# Reading a minibinder's interface with a Rhodoblastus receiver domain

The target is a response regulator receiver domain-containing protein from Rhodoblastus.

Target sequence: MSAICIIDDDCLIRLGIEMVLEDAGFRVRTFSSAAEFLQTGDFSDIDCILTDVEMPGGVTGLDLLAEMGGAAPACPIVVMTGKGEGSFRRAALALGARGYLEKPVPAPRLVAAVSDALRPAAPILAAE

Starting minibinder: SIDYDMVLRFLRSVGDPEQVPETFRLALKFLRRILRMGGIEMSEEEERRMVREAIERWLEENQ

This is the structural model for those sequences.
């Protein structure tokens, strides 16, 4: 059972997304901020991160992506943005985001984005 | 009510207007979870009525 980490400062939205992903068969851990998540220091049991971009507390979802997306990323990261925040798409993809969602996100698309992020990237040899 | 407002916010966040029966199921499941967390008892008839009304309002917002 794949484990999804949800990072969103809105407690109701976080609960709703948690319930949608659990209904789809995922195990879920939740955090109210990127700073709180980074303080755990242990990401070994997380298979995918779904994070909001703009969060209070000084650490954004893009900051998290930059922190974790280096030469050996720990796990795929899917980014969610609010209405009118389309300018973050290019930056998120450049930082290695495995998905980019603009809120509101219908439940099937949320599940599909997480499922797609969990799939291994196509081997370069196979693609050629 | 507060519960109705929470269901409406859930629908605005993750509802799928192209899959209303599935959205209804998820919204009902969400309502039941928040009622349990709050220690609130509501009959099944009232639960379904609240979700139906929230869905009707939410669908009007998407037109």
């Amino acid at each position: 059972m794949s484990a999804i980490c949800i990072i969103d400062d809105d407690c109701l939205i976080r609960l709703g997304i948690e319930m949608v992903l659990e209904d789809a068969g995922f195990r879920v851990r939740t955090f109210s901020s990127a700073a709180e998540f980074l303080q755990t220091g242990d990401f070994s049991d997380i298979d995918c991160i779904l994070t909001d971009v703009e969060m209070p507390g000084g650490v954004t979802g893009l900051d998290l992506l930059a922190e974790m997306g280096g030469a050996a990323p720990a796990c795929p990261i899917v980014v969610m943005t609010g209405k009118g925040e389309g300018s973050f798409r290019r930056a998120a993809l450049a930082l290695g985001a495995r998905g980019y969602l603009e809120k509101p996100v219908p439940a099937p698309r949320l599940v599909a984005a997480v499922s797609d992020a969990l799939r291994p990237a196509a081997p370069i040899l196979a693609a050629e | 009510s507060i519960d109705y407002d929470m269901v409406l916010r859930f629908l605005r966040s993750v509802g799928d207007p192209e899959q209303v029966p599935e959205t209804f199921r998820l919204a009902l499941k969400f309502l039941r979870r928040i009622l349990r967390m709050g220690g609130i008892e509501m009959s099944e008839e009232e639960e379904r009525r609240m979700v139906r009304e929230a869905i009707e309002r939410w669908l009007e917002e998407n037109q």

The site centres on a target helix carrying L12, I13, L15, G16, I17, M19 and V20, a nonpolar stretch flanked by acidic D10, E22 and D23. Alongside it, the target's K103–P106 loop leads into a helix bearing A107, P108 and L110.

Every structure and binding verdict here comes from computation, not experiment. Each variant makes replacements in the baseline, the best binder so far.

## Helix 1 and its surroundings

Q: Binder S13, in helix 1, forms a backbone hydrogen bond with target V105. Which is predicted to bind more strongly, S13Q or the baseline?

A: Neither; they look equivalent, so serine stays. Glutamine keeps the bond and adds contact with target I13, without evident benefit.

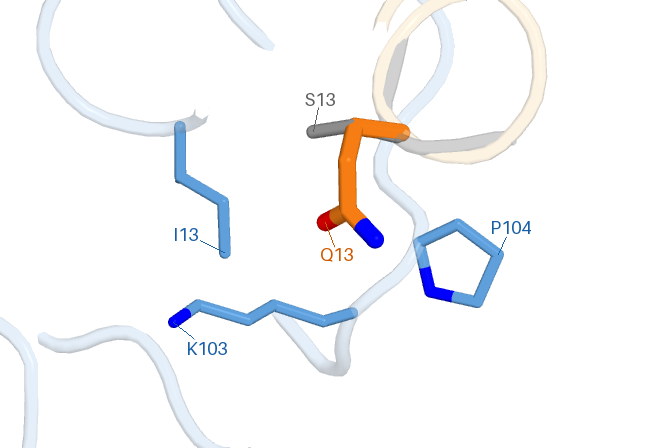
S13Q near target I13, K103 and P104, with the old side chain gray, the new one orange and target residues blue. Dashes in these pictures mark polar contacts in a single prediction; the discussion ignores those that don't recur across predictions.

Q: Binder F10 rests on target G16, M19 and V20, loop residue D16 meets target P106 and P108, and R25 in helix 2 pairs with target D23. Is F10H/D16Y/R25K predicted to raise affinity, lower it or leave it unchanged?

A: It lowers predicted affinity sharply, and no reliable binding arrangement emerges. Polar histidine may suit the nonpolar patch poorly, although any of the replacements could be responsible.

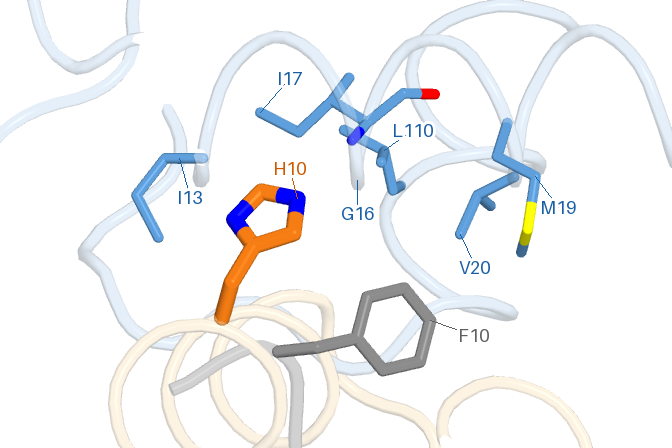
F10H overlaid on the baseline pose, near target G16, M19 and V20.

Q: Binder V20 in helix 2 and R52 and E56 in helix 3 make no lasting target contact. Should we expect V20P/R52Q/E56D to bind less well than the baseline?

A: Yes, far less well in the prediction, with its placement uncertain. The contacts do not explain this; proline might disturb helix 2.

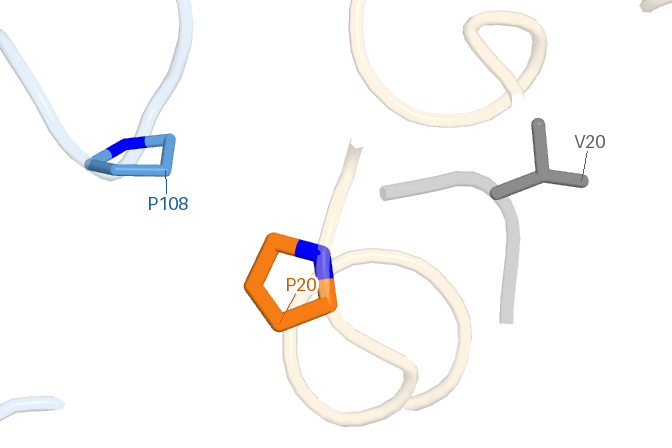
Binder V20P superimposed on the baseline pose, with target P108.

Q: Binder S13 bonds to target V105, loop residue Q19 grazes target P108, and L26 in helix 2 leans on target D23. How does S13V/Q19V/L26N rank against the baseline?

A: The baseline is predicted to bind far more strongly, and the variant finds no convincing fit. Valine and asparagine are modest helix formers, so the helices may be less well supported.

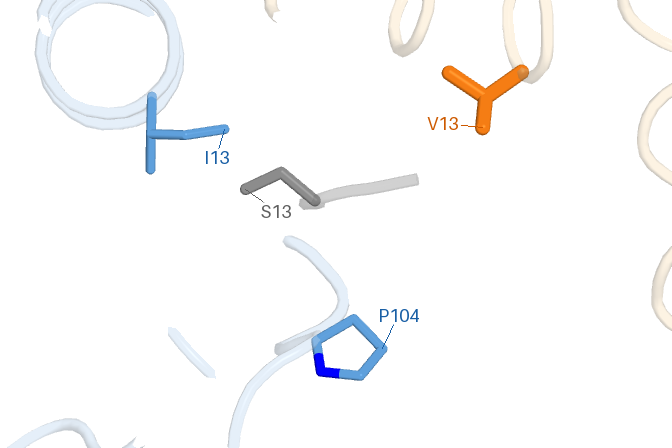
S13V placed on the baseline pose, beside target I13 and P104.

## Helix 2 at the acidic rim

Q: Binder R33 lies across target L15 and M19 and forms a salt bridge with target E22. Would you call R33Y enhancing, reducing or neutral for predicted affinity?

A: Strongly reducing, with no dependable model of the complex. Arginine offers a flexible carbon stem and a positive tip, a combination tyrosine probably cannot imitate.

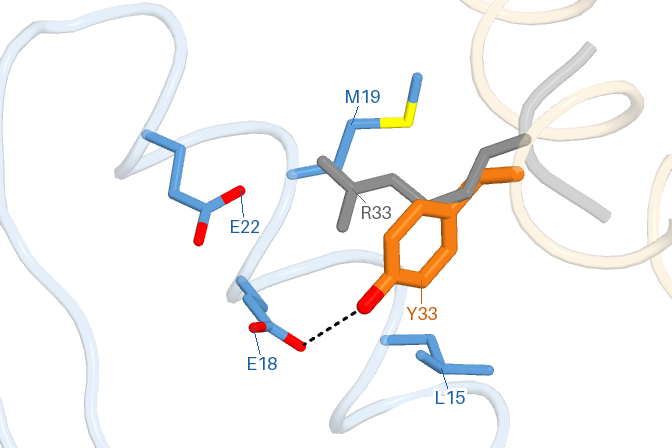
R33Y with target L15, E18, M19 and E22.

Q: Binder Q19 skims target P108, while R25 and R33 pair with target D23 and E22. Is Q19F/R25H/R33L expected to bind less well?

A: Yes, predicted binding is much weaker, and its position is unresolved. Leucine is neutral and histidine mostly so, making lost charge pairing a plausible cause, as with R33Y.

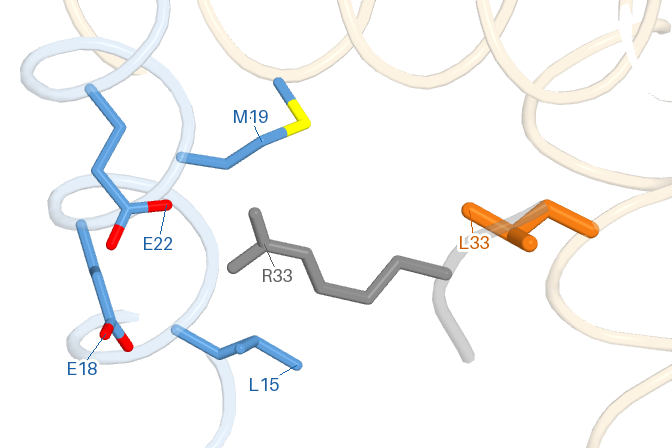
R33L overlaid on the baseline pose, facing target L15, M19 and E22.

## Along the target's loop and central helix

Q: Binder S13 and V14 make backbone hydrogen bonds to target V105 and A107. V14 also touches target V20, and binder G15 brushes target P106. Which has stronger predicted binding, S13F/V14Y/G15M or the baseline?

A: The baseline, by a wide margin. Binder F13 meets target I13 and K103–V105 but loses its backbone bond. Binder Y14 keeps its own, contacts target G16, I17 and V20, and hydrogen-bonds to the backbone of target I13 and I17. Binder M15 makes no steady contact, D16 leaves the target's prolines, and binder E22 no longer sits near target D23. The combined bulk may shift this edge of the interface.

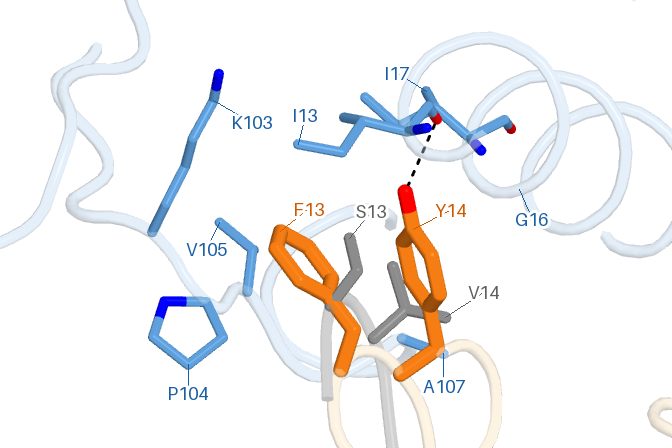
V14Y and S13F among target I13, G16, I17, K103–V105 and A107.

Q: Binder V14 nestles against target V20 and A107. How would you classify V14D's predicted effect on affinity?

A: As a large reduction, with no trustworthy pose. Burying a carboxylate among nonpolar groups probably costs too much lost hydration.

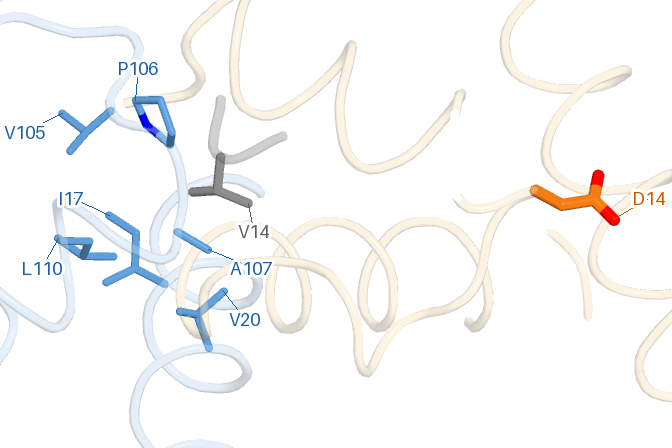
V14D set onto the baseline pose, near target I17, V20, A107 and L110.

Q: Binder S13 bonds to target V105, while R25 and L26 both meet target D23. Does S13Y/R25V/L26Y bind less well in the model?

A: Yes, far less well, and it cannot be placed confidently. Losing arginine's salt bridge, adding bulky rings, or both could account for this.

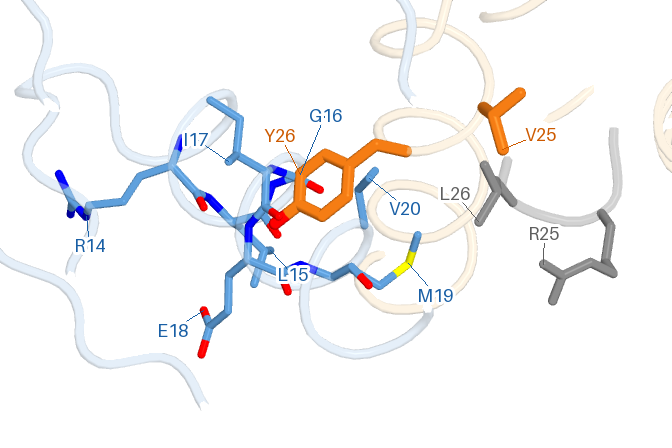
L26Y and R25V superimposed on the baseline pose, with target R14 through V20.

Q: Binder M6 in helix 1 contacts target L12, while Q19 and M37 only graze target P108 and L15. Where does M6A/Q19Y/M37A rank against the baseline?

A: Below it, with weaker predicted binding. Binder A6 still reaches target L12, but Y19 and A37 have no consistent partners. Shortening the methionines may leave the nonpolar surface less well covered.

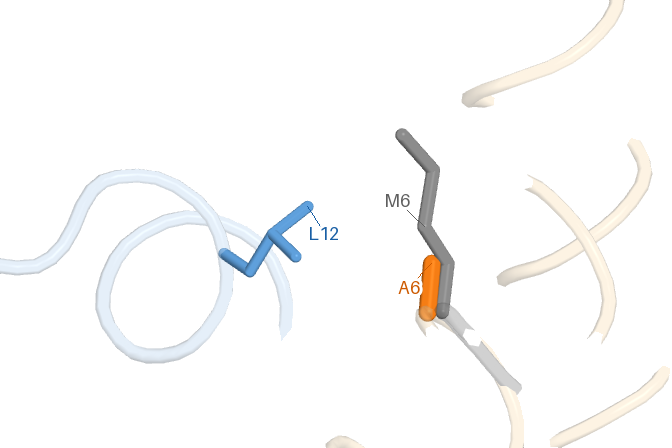
M6A beside target L12.

## Across the binder's contact face

Q: Binder R9 pairs with target D10 and touches L12; binder K29 pairs with target D23 and touches M19. Binder F30 covers target L12, L15, G16 and M19. Is R9S/K29N/F30A predicted to enhance affinity, reduce it or be neutral?

A: To reduce it greatly, leaving no clear binding mode. Stripping away positive charges and a broad ring probably sacrifices both attraction and packing.

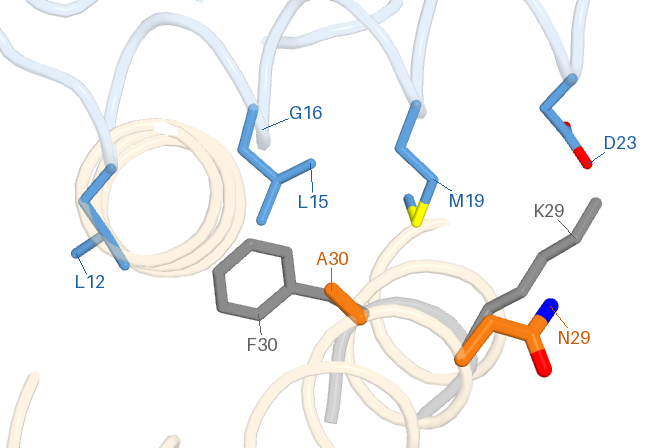
F30A and K29N overlaid on the baseline pose, with target L12, L15, G16, M19 and D23.

Q: Binder S13 bonds to target V105, K29 in helix 2 meets target M19 and D23, and E44 in helix 3 has no regular target partner. Is S13Q/K29M/E44D predicted to bind less well?

A: No, it is predicted to bind better, and it becomes the baseline. Binder Q13 keeps the backbone bond and reaches target I13. Binder M29 lies against target M19 and D23 without the salt bridge, and D44 stays off the interface. Because S13Q alone is neutral, methionine's nonpolar packing is a tempting explanation, but no variant isolates it.

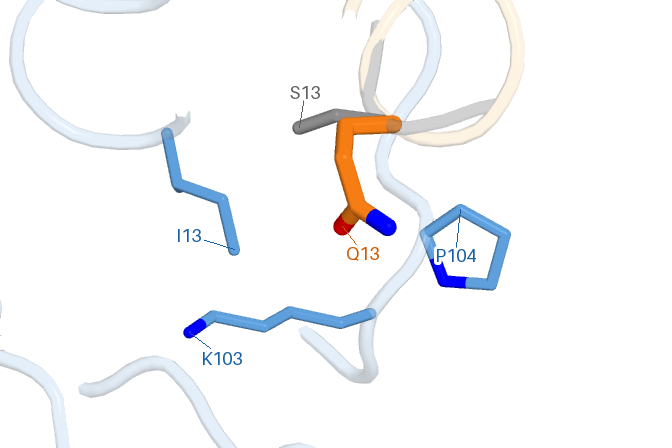
S13Q alongside target I13, K103 and P104.

Q: Binder R9, in helix 1, bridges to target D10 and rests on target L12. Which should bind more strongly, R9Y or the new baseline?

A: The prediction heavily favors the baseline, and the variant has no settled pose. Tyrosine could supply packing but not positive charge, suggesting that the salt bridge matters.

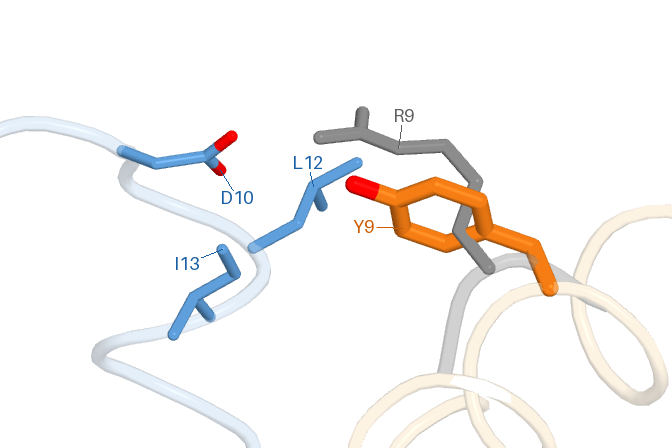
R9Y near target D10, L12 and I13.

Q: Binder F30, in helix 2, spans target L12, L15, G16 and M19. Is F30Q favorable, unfavorable or neutral for computed affinity?

A: Very unfavorable, with no reliable placement. Target G16 lacks a side chain, leaving a hollow that a nonpolar ring probably fills better than a polar amide.

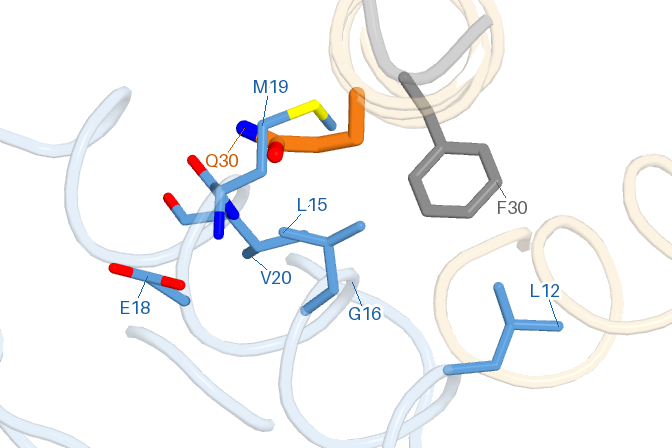
F30Q placed on the baseline pose, opposite target L12, L15, G16 and M19.

Q: Binder Q13 engages target I13 and V105, binder D16 meets target P106 and P108, and binder L26 now touches target M19 and D23. Do we expect weaker binding from Q13A/D16N/L26D?

A: Yes, predicted binding is far weaker, and the geometry is uncertain. Repulsion between binder D26 and target D23 is one candidate cause, and lost packing is another.

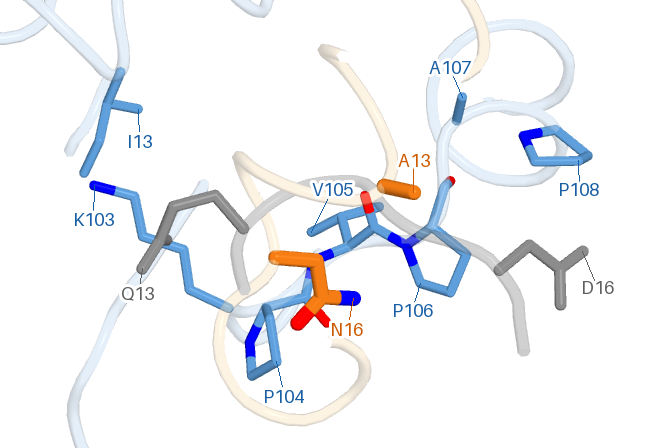
Q13A and D16N overlaid on the baseline pose, with target I13 and K103 through P108.

Q: Binder V14, at the end of helix 1, touches target V20 and bonds to the backbone of target A107. Which ranks higher in predicted binding, V14F or the baseline?

A: The variant appears stronger and is carried forward. Binder F14 keeps the backbone bond and trades target V20 for I13, G16, I17 and L110, probably filling the nonpolar space between the target's helices more fully. The earlier tyrosine here carries a hydroxyl and comes with S13F and G15M, so its result need not mean that rings fit poorly.

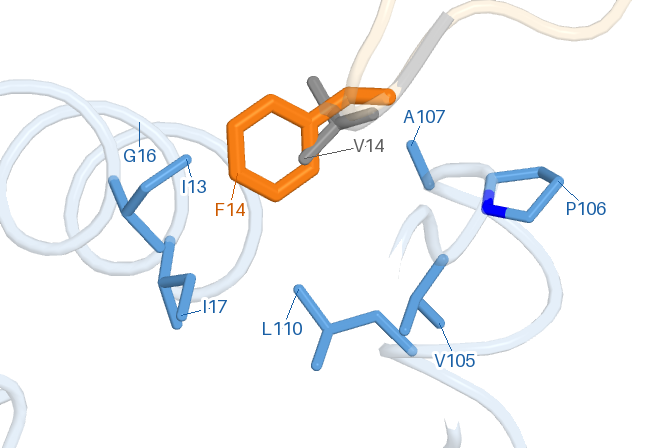
V14F among target I13, G16, I17, A107 and L110.

## The whole interface

The best design is S13Q/V14F/K29M/E44D, with a confidently modelled interface and far better predicted binding than the start.

Final sequence: SIDYDMVLRFLRQFGDPEQVPETFRLALMFLRRILRMGGIEMSDEEERRMVREAIERWLEENQ

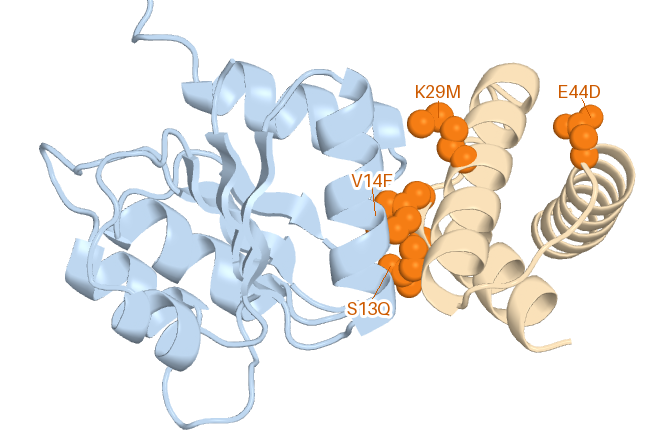
The final complex, with the target pale blue, the binder pale orange and side chains that differ from the start as orange spheres.

The predictions favor a nonpolar centre: binder F10, F14 and F30 around target G16, with L26 and M29 against target M19, and M6 and M37 on target L12 and L15. At the rim they favor arginines at binder positions 9 and 33, facing target D10 and E22. Binder R25 pairs similarly with target D23, though it is never tested alone. Positions 13 and 14 should keep their backbone bonds to target V105 and A107, as glutamine and phenylalanine do.

The same predictions argue against an acid at binder position 14, a polar replacement for F30, and giving up R9 or R33. More tentatively, since the evidence comes from combined replacements, they discourage enlarging binder positions 13–15 together, putting polar groups at 10 or 26, trimming M6 and M37, and introducing proline into helix 2.